Biochemist: This site on a carrier domain-containing protein from the FCB group mixes prolines and other nonpolar residues with glutamines and charged side chains. How can an antibody Fv cover the greasy parts while satisfying the polar ones?

The target: MGDIMQDKLIDFIRDEFLDDPDTELDIDTKLISSGMIDSFSLVSLQRFIEQEFGKKIPAPRITAQSFDTVRQMIQIIEQF

The starting Fv: VH: QVQLVQSGAEVKKPGASVKVSCKASGYTFTDYYIQWVRQAPGQGLEWMGEIYPETGLTEYTENFKDRVTMTRDTSTSTVYMELSSLRSEDTAVYYCARARLSGGLPLGFDVWGQGTLVTVSS VL: DIQMTQSPSSLSASVGDRVTITCGASENIKNYLNWYQQKPGKAPKLLIYGADSLEDGVPSRFSGSGSGTDFTLTISSLQPEDFATYYCQNIRGGSPTFGQGTKVEIK

Here is the predicted structure of the unmutated complex.
């Protein structure tokens, strides 16, 4: 489940937000703090997580700091 | 020293509102979630909601979402909890608490305010 | 909401006794479980976080164990300052929930 969730999150981010499909992206890549994606992307990520994994994450927990890597997203998803 | 200091006790009539303050010191105010928990006399602990001071975003439990508002003032490092339409069963001690983080995830409530007694009586 | 049930609701013990308090969750909460101590007129104090991790400054006679749905707080040798009410807390899911408390009294 963790490997599948990781792959789905990475694929979603790559397909939805990145122009260059060759951009290096792994679970520890800084996304928002690096400028690779912007904080507006958090809305789409929240919806994707709810639809794909059935997890509703409280709004205070979805921040540029807490969602800056896929690893952080997985940790939060697993708490809910 | 990390500290949360709350405003003093309040006596209110049914139907009124109360606003309790929680002033943080000794740490970076915007880096930690602030939780609100109440305890009626002789009863256990009831979580009411949280606020992330950096963004001001809130989450409230279903029981309070229609009557509670949490806000913050980053310039004074203070969080506020306002509970409206007070009833006698809202008589309780209201605590603010800081959520301890691990890897950016809140875990335990490691620092608590001293509590604010709110008494609702006619 | 995830329901947290503590057992017993109260107990009487003597200084030096080994005390165990249990906490059951209505669904799997992994290790997202904390323990607090509360004395009359005081705010709760965090003892254990993450089911088994001791908070800094808490005496080593306190320990936590368990995962999933069944959790235990143990006081290996009860001291006079340990007479208090103890709460477990779930932090998994959208709304943290507390157990009803276990009051530890002097026998």
């Amino acid at each position: 489940m963790g490997d599948i969730m990781q792959d789905k999150l990475i694929d979603f981010i790559r397909d939805e937000f990145l122009d260059d499909p060759d951009t290096e992206l792994d679970i520890d890549t800084k996304l928002i703090s690096s400028g690779m994606i912007d904080s507006f992307s958090l809305v789409s990520l929240q919806r994707f997580i709810e639809q794909e994994f059935g997890k509703k994450i409280p709004a205070p927990r979805i921040t540029a700091q807490s969602f800056d890597t896929v690893r952080q997203m997985i940790q939060i998803i697993e708490q809910f | 020293q990390v500290q949360l200091v709350q405003s003093g006790a309040e006596v209110k009539k049914p139907g009124a509102s109360v606003k309790v303050s929680c002033k943080a010191s000794g740490y970076t105010f915007t880096d930690y979630y602030i939780q609100w928990v109440r305890q009626a006399p002789g009863q256990g602990l009831e979580w009411m909601g949280e606020i992330y001071p950096e963004t001001g975003l809130t989450e409230y439990t279903e029981n309070f979402k229609d009557r509670v508002t949490m806000t913050r003032d980053t310039s004074t490092s203070t969080v506020y909890m306002e509970l409206s339409s007070l009833r006698s069963e809202d008589t309780a001690v209201y605590y603010c608490a800081r959520a301890r983080l691990s890897g950016g995830l809140p875990l335990g409530f490691d620092v608590w305010g001293q509590g604010t007694l709110v008494t609702v009586s006619s | 909401d995830i329901q947290m049930t503590q057992s017993p609701s109260s107990l009487s013990a003597s200084v030096g006794d080994r005390v165990t308090i249990t906490c059951g969750a209505s669904e799997n909460i992994k290790n997202y479980l904390n323990w607090y101590q509360q004395k009359p007129g005081k705010a709760p104090k965090l003892l254990i976080y993450g089911a088994d991790s001791l908070e800094d400054g808490v005496p080593s006679r306190f320990s936590g164990s368990g995962s999933g749905t069944d959790f235990t707080l143990t006081i290996s040798s009860l001291q006079p300052e340990d007479f208090a009410t103890y709460y477990c807390q779930n932090i998994r899911g959208g709304s943290p929930t507390f157990g009803q408390g276990t009051k530890v009294e002097i026998k």

Structural biologist: Every structure and outcome here is computed, not measured. Numbering is sequential along each chain, with antibody residues marked HC (heavy) or LC (light); unmarked residues are the target's. Initially, HC Tyr33 lies against Pro60 and Arg61, HC Glu50 forms a salt bridge with Arg61, and LC CDR3 hydrogen-bonds to Gln79.

Biochemist: What does HC Glu54Leu + HC Leu105Arg do?

Structural biologist: It ranks lower than the start, with no reliable pose. HC Glu54 has no steady contact, but HC Leu105 rests against Gln75 and Ile76, where a charge may be unwelcome.

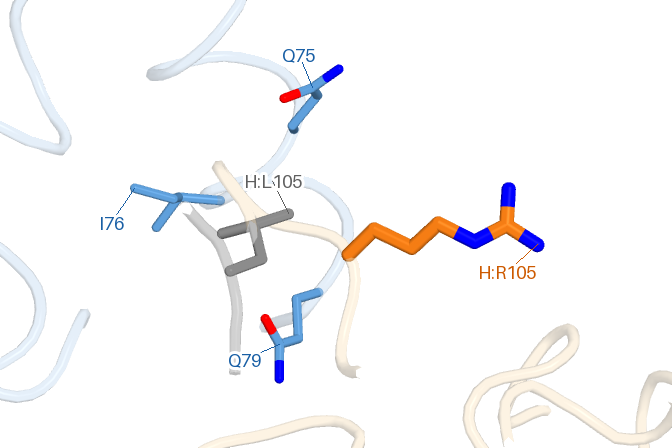
HC Leu105Arg overlaid on the earlier pose near Gln75, Ile76 and Gln79, with the old side chain gray, the new orange and target residues blue. These views use one predicted model apiece and draw its polar contacts as dashes; the text follows the consensus of the predictions, so the two can differ.

Biochemist: And HC Leu105Ile + LC Lys30Ser + LC Ser53Ile?

Structural biologist: Predicted affinity is essentially unchanged, so the start stays. Isoleucine keeps HC position 105 nonpolar, LC Lys30 only grazes Glu78, and LC Ser53 has no steady partner. The new contacts are uncertain.

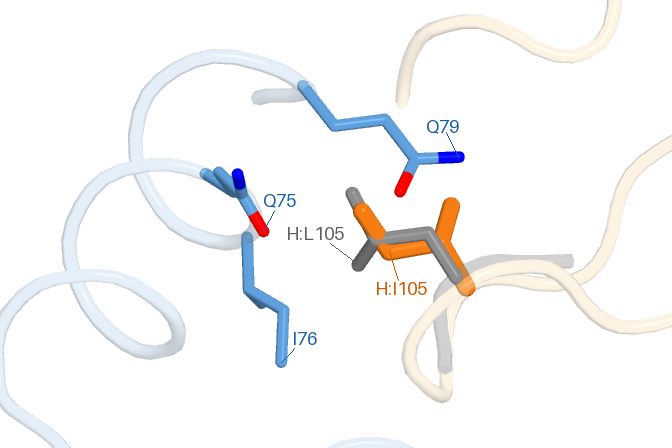
HC Leu105Ile beside Gln75, Ile76 and Gln79.

Biochemist: HC Tyr52Arg + HC Gly103Tyr?

Structural biologist: The pair is predicted to be damaging. It removes a tyrosine that touches Thr63 and hydrogen-bonds to Gln65, and adds a ring where glycine skims Gln72 and Gln75. Without a trustworthy pose, the cause stays open.

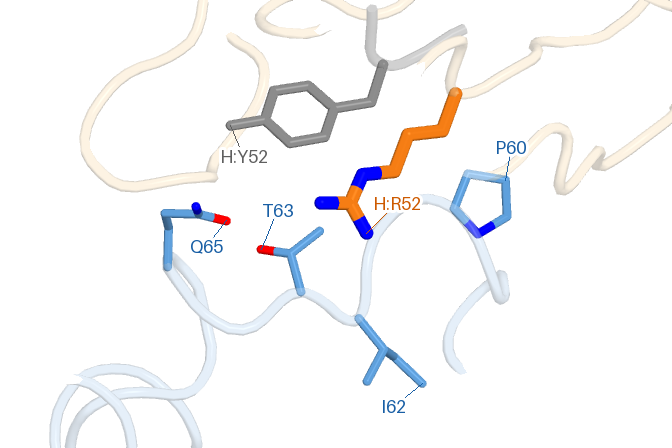
HC Tyr52Arg with Pro60, Ile62, Thr63 and Gln65.

Biochemist: What about HC Leu57Ile + LC Gly94Lys?

Structural biologist: Predicted affinity decreases. HC Leu57 covers Ala59 and Pro60, while LC Gly94 brushes Pro58 and Phe80. Branching nearer the backbone might fit poorly at HC position 57, but the pose is too uncertain to tell.

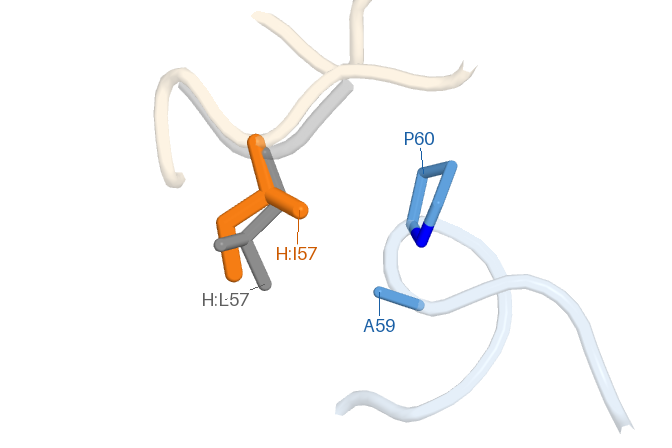
HC Leu57Ile next to Ala59 and Pro60.

Biochemist: HC Thr55Arg + HC Gly103Ala?

Structural biologist: This ranks lower, with no dependable pose. HC Thr55 has no regular contact. Both candidates replacing HC Gly103, near Gln72 and Gln75, fall back, so the loop may need glycine's flexibility, though neither isolates it.

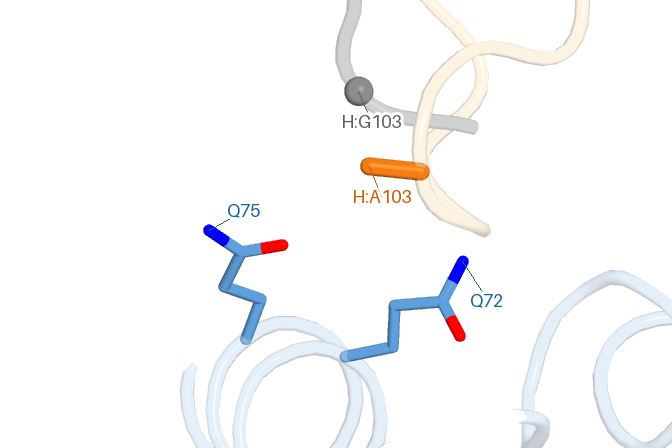
HC Gly103Ala near Gln72 and Gln75.

Biochemist: How does LC Ile91Phe + LC Gly94Arg fare?

Structural biologist: It is predicted to be tolerated, without displacing the start. The phenylalanine keeps the backbone hydrogen bond to Gln79 and reaches Arg61. The arginine lies along Pro58 and Phe80 and bonds to the Lys56 backbone, while LC Lys30 gains a salt bridge with Glu78. Why these additions bring no gain is unclear.

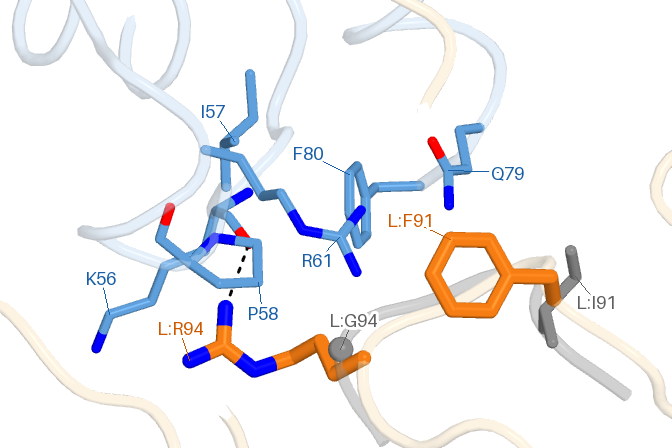
LC Gly94Arg and LC Ile91Phe among Lys56, Pro58, Arg61, Gln79 and Phe80.

Biochemist: HC Leu57Trp + HC Leu105Arg + LC Tyr32Gly?

Structural biologist: Predicted affinity falls, and the placement is unresolved. Tryptophan may crowd Ala59 and Pro60, arginine brings charge toward Ile76, and glycine removes a ring resting on Gln79. Any could contribute.

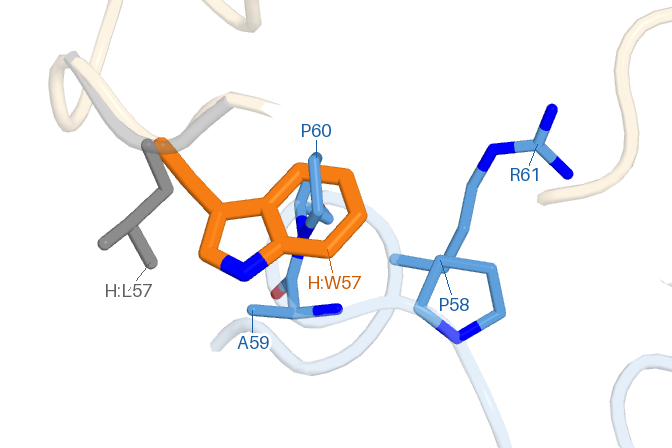
HC Leu57Trp overlaid on the earlier pose by Pro58, Ala59, Pro60 and Arg61.

Biochemist: HC Tyr52Asn + LC Ile91Leu?

Structural biologist: The candidate ranks lower and has no credible pose. LC Ile91 bonds to Gln79 through its backbone, which leucine could also do. Asparagine offers less nonpolar surface than tyrosine beside Thr63, a possible cost.

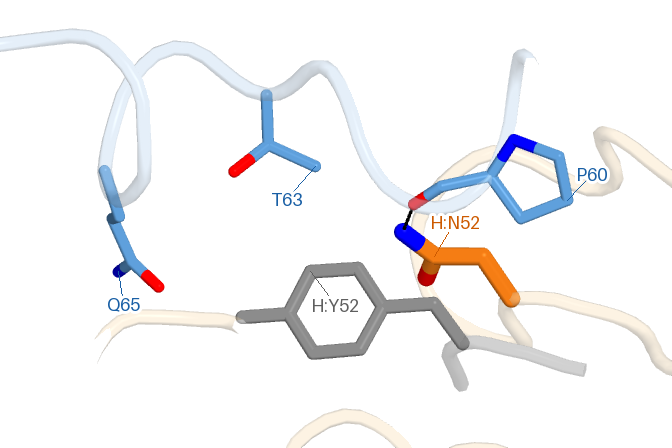
HC Tyr52Asn with Pro60, Thr63 and Gln65.

Biochemist: Take HC Leu105Tyr + HC Pro106Glu + LC Gly93Ile.

Structural biologist: Together they are predicted to be damaging, leaving the pose uncertain. They alter contacts with Gln75 and Ile76, with Arg61, and with the Gln79 backbone, respectively. Glutamate could pair with Arg61, but replacing proline and glycine may reshape both CDR3 loops.

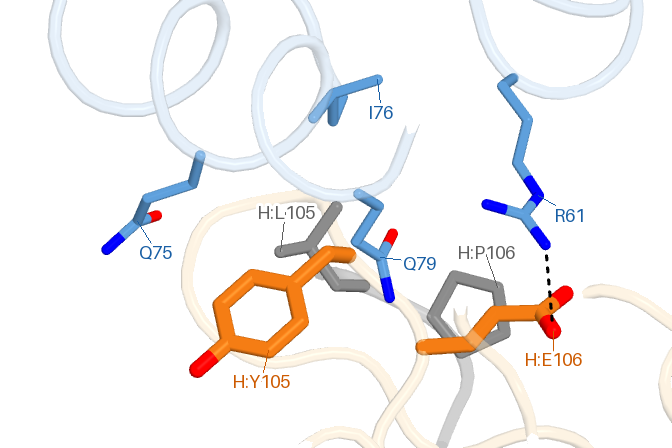
HC Leu105Tyr and HC Pro106Glu around Arg61, Gln75, Ile76 and Gln79.

Biochemist: HC Asp31Thr + HC Leu105Ile?

Structural biologist: Predicted affinity increases, making this the running best. Threonine lightly meets Gln65, where aspartate had no steady contact, and isoleucine retains leucine's contacts with Gln75 and Ile76. Shedding a charge or refining the fit may help, but HC Leu105Ile also appeared in a neutral candidate, so credit is uncertain.

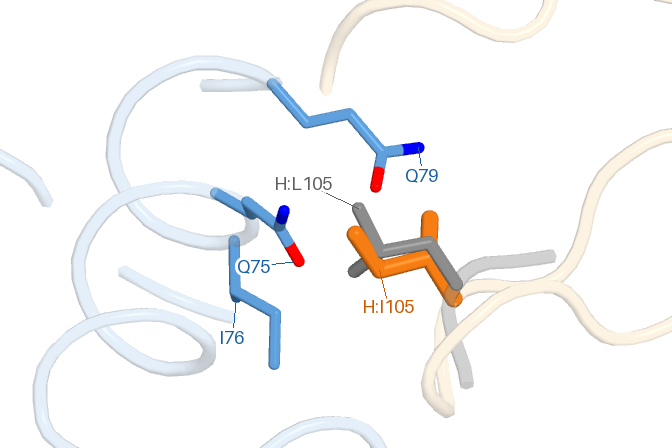
HC Leu105Ile against Gln75, Ile76 and Gln79.

Biochemist: From there, HC Tyr33Asp + HC Gly104Gln?

Structural biologist: It ranks far lower, and no convincing pose emerges. HC Tyr33 covers Pro60 and Arg61 and hydrogen-bonds to the Pro60 backbone. Aspartate would put charge against proline's nonpolar ring, while glutamine may strain the loop where glycine grazes Ser66.

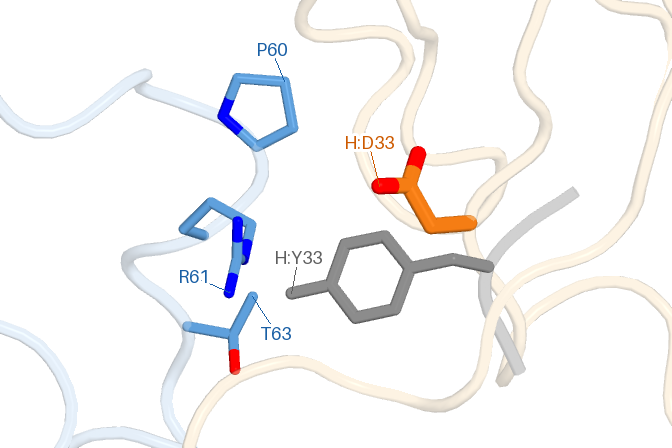
HC Tyr33Asp beside Pro60, Arg61 and Thr63.

Biochemist: HC Leu57Ala + HC Ser102Asp + LC Gly94Val?

Structural biologist: This is predicted to be advantageous, and all three carry forward. Alanine still contacts Ala59 and Pro60, suggesting that a methyl group suffices. Valine settles against Pro58 and Phe80, which glycine hardly reaches, a plausible nonpolar gain. Neither serine nor aspartate at HC position 102 holds a steady contact.

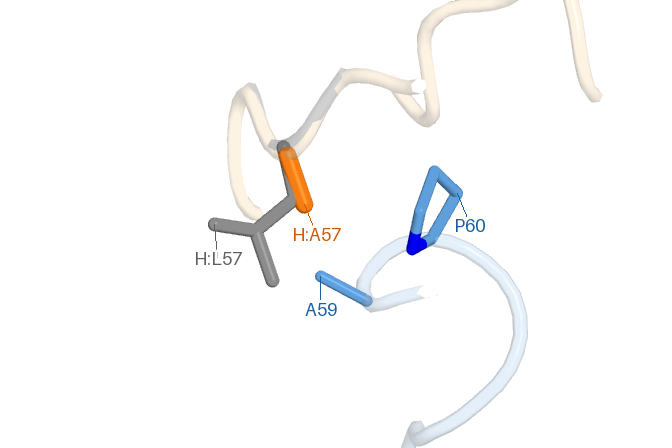
HC Leu57Ala next to Ala59 and Pro60.

Biochemist: HC Leu101Tyr + LC Ile91Tyr?

Structural biologist: Predicted affinity drops below the running best. HC position 101 loses its faint contact with Gln65, and LC position 91 simply keeps its backbone bond to Gln79. Both rings add bulk without new partners, though that hardly explains the decline.

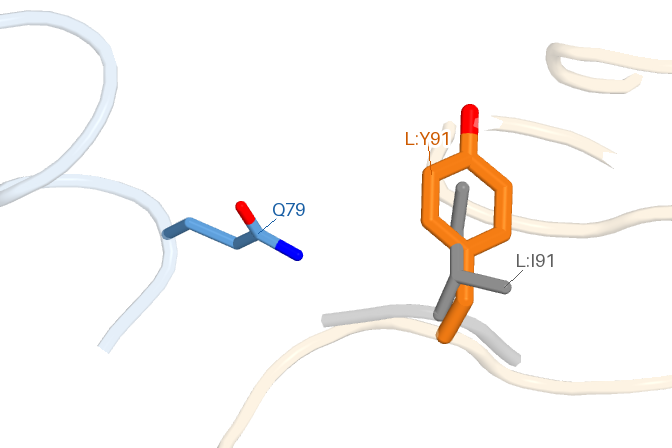
LC Ile91Tyr beside Gln79.

Biochemist: HC Thr58Val + HC Gly104Tyr + LC Arg92Gly?

Structural biologist: This one ranks lower. The tyrosine expands glycine's slight contacts, lying against Gln65, Ser66 and Gln72, while valine, much like threonine, only skims the Pro60 area. However, LC position 92 loses its bond to the Glu78 backbone and most contact with Gln79, and HC Tyr52 loses its bond to Gln65. Those losses may outweigh the added surface.

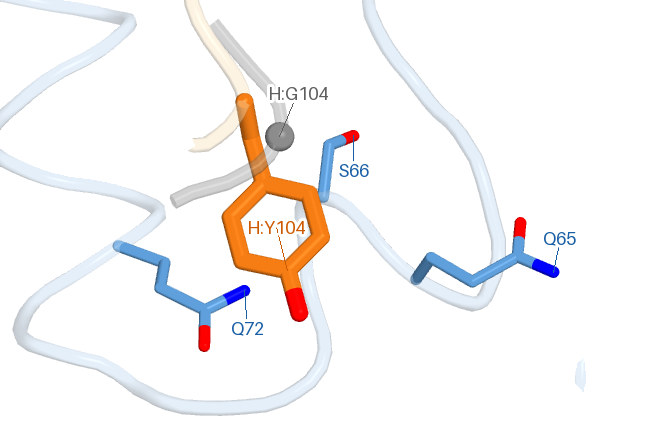
HC Gly104Tyr with Gln65, Ser66 and Gln72.

Biochemist: HC Tyr33Leu + HC Tyr52Leu?

Structural biologist: Predicted affinity rises, giving a new running best with a shifted pose. Both leucines contact Pro60, giving up the tyrosines' hydrogen bonds and their contacts with Arg61 and Thr63. HC Glu50 and HC Leu101 gain contact with Arg61, and the HC Asp102 backbone bonds to Gln79. Meanwhile, HC Ile105 leaves Gln75 and Ile76, and LC Arg92 releases Glu78. Smaller nonpolar side chains may let the antibody settle better around Pro60.

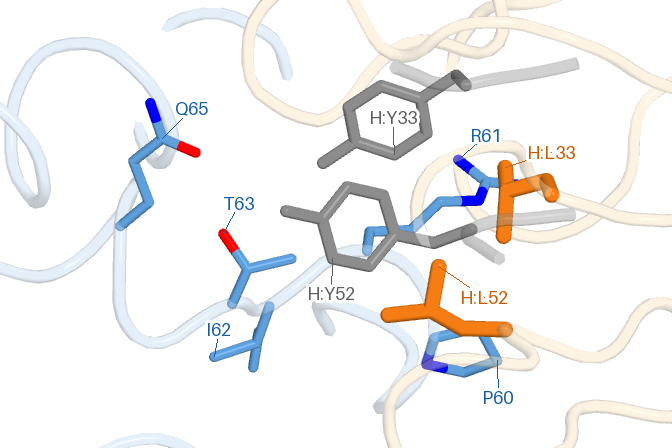
HC Tyr52Leu and HC Tyr33Leu among Pro60, Arg61, Thr63 and Gln65.

Biochemist: Which design is best overall?

Structural biologist: That one, which ranks far above the start and has a confidently modelled interface. It combines HC Asp31Thr + HC Tyr33Leu + HC Tyr52Leu + HC Leu57Ala + HC Ser102Asp + HC Leu105Ile + LC Gly94Val.

Its sequence: VH: QVQLVQSGAEVKKPGASVKVSCKASGYTFTTYLIQWVRQAPGQGLEWMGEILPETGATEYTENFKDRVTMTRDTSTSTVYMELSSLRSEDTAVYYCARARLDGGIPLGFDVWGQGTLVTVSS VL: DIQMTQSPSSLSASVGDRVTITCGASENIKNYLNWYQQKPGKAPKLLIYGADSLEDGVPSRFSGSGSGTDFTLTISSLQPEDFATYYCQNIRGVSPTFGQGTKVEIK

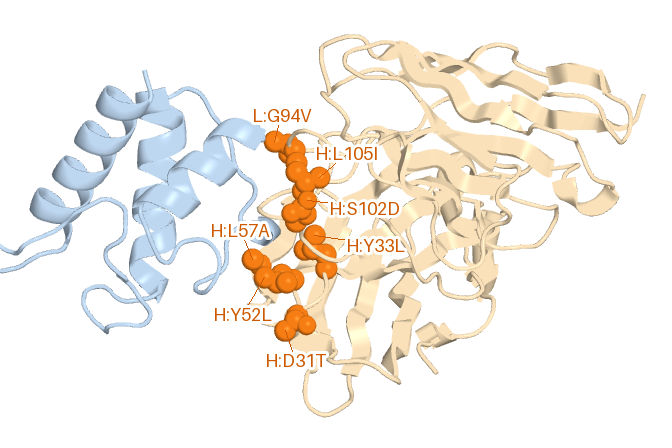
The whole final complex, with the target pale blue, the antibody pale orange and side chains differing from the start as orange spheres.

Biochemist: So what does this target want?

Structural biologist: The predictions favor modest nonpolar side chains around Pro58, Ala59 and Pro60: HC Leu33, HC Leu52, HC Ala57 and LC Val94. Acidic partners suit the neighboring positive charges, with HC Glu50 pairing with Arg61 and HC Glu59 with Lys56.

Arg61 also contacts HC Leu101 and HC Pro106, and hydrogen-bonds to the backbones of HC Gly104, LC Gly93 and LC Val94. Gln79 is flanked by HC Ile105 and LC Tyr32, with hydrogen bonds from LC Arg92 and the HC CDR3 backbone.

The predictions disfavor charge at HC positions 33 and 105, polar replacements at HC position 52, and replacing HC Gly103 or HC Gly104. Since every candidate combines replacements, each preference remains an inference.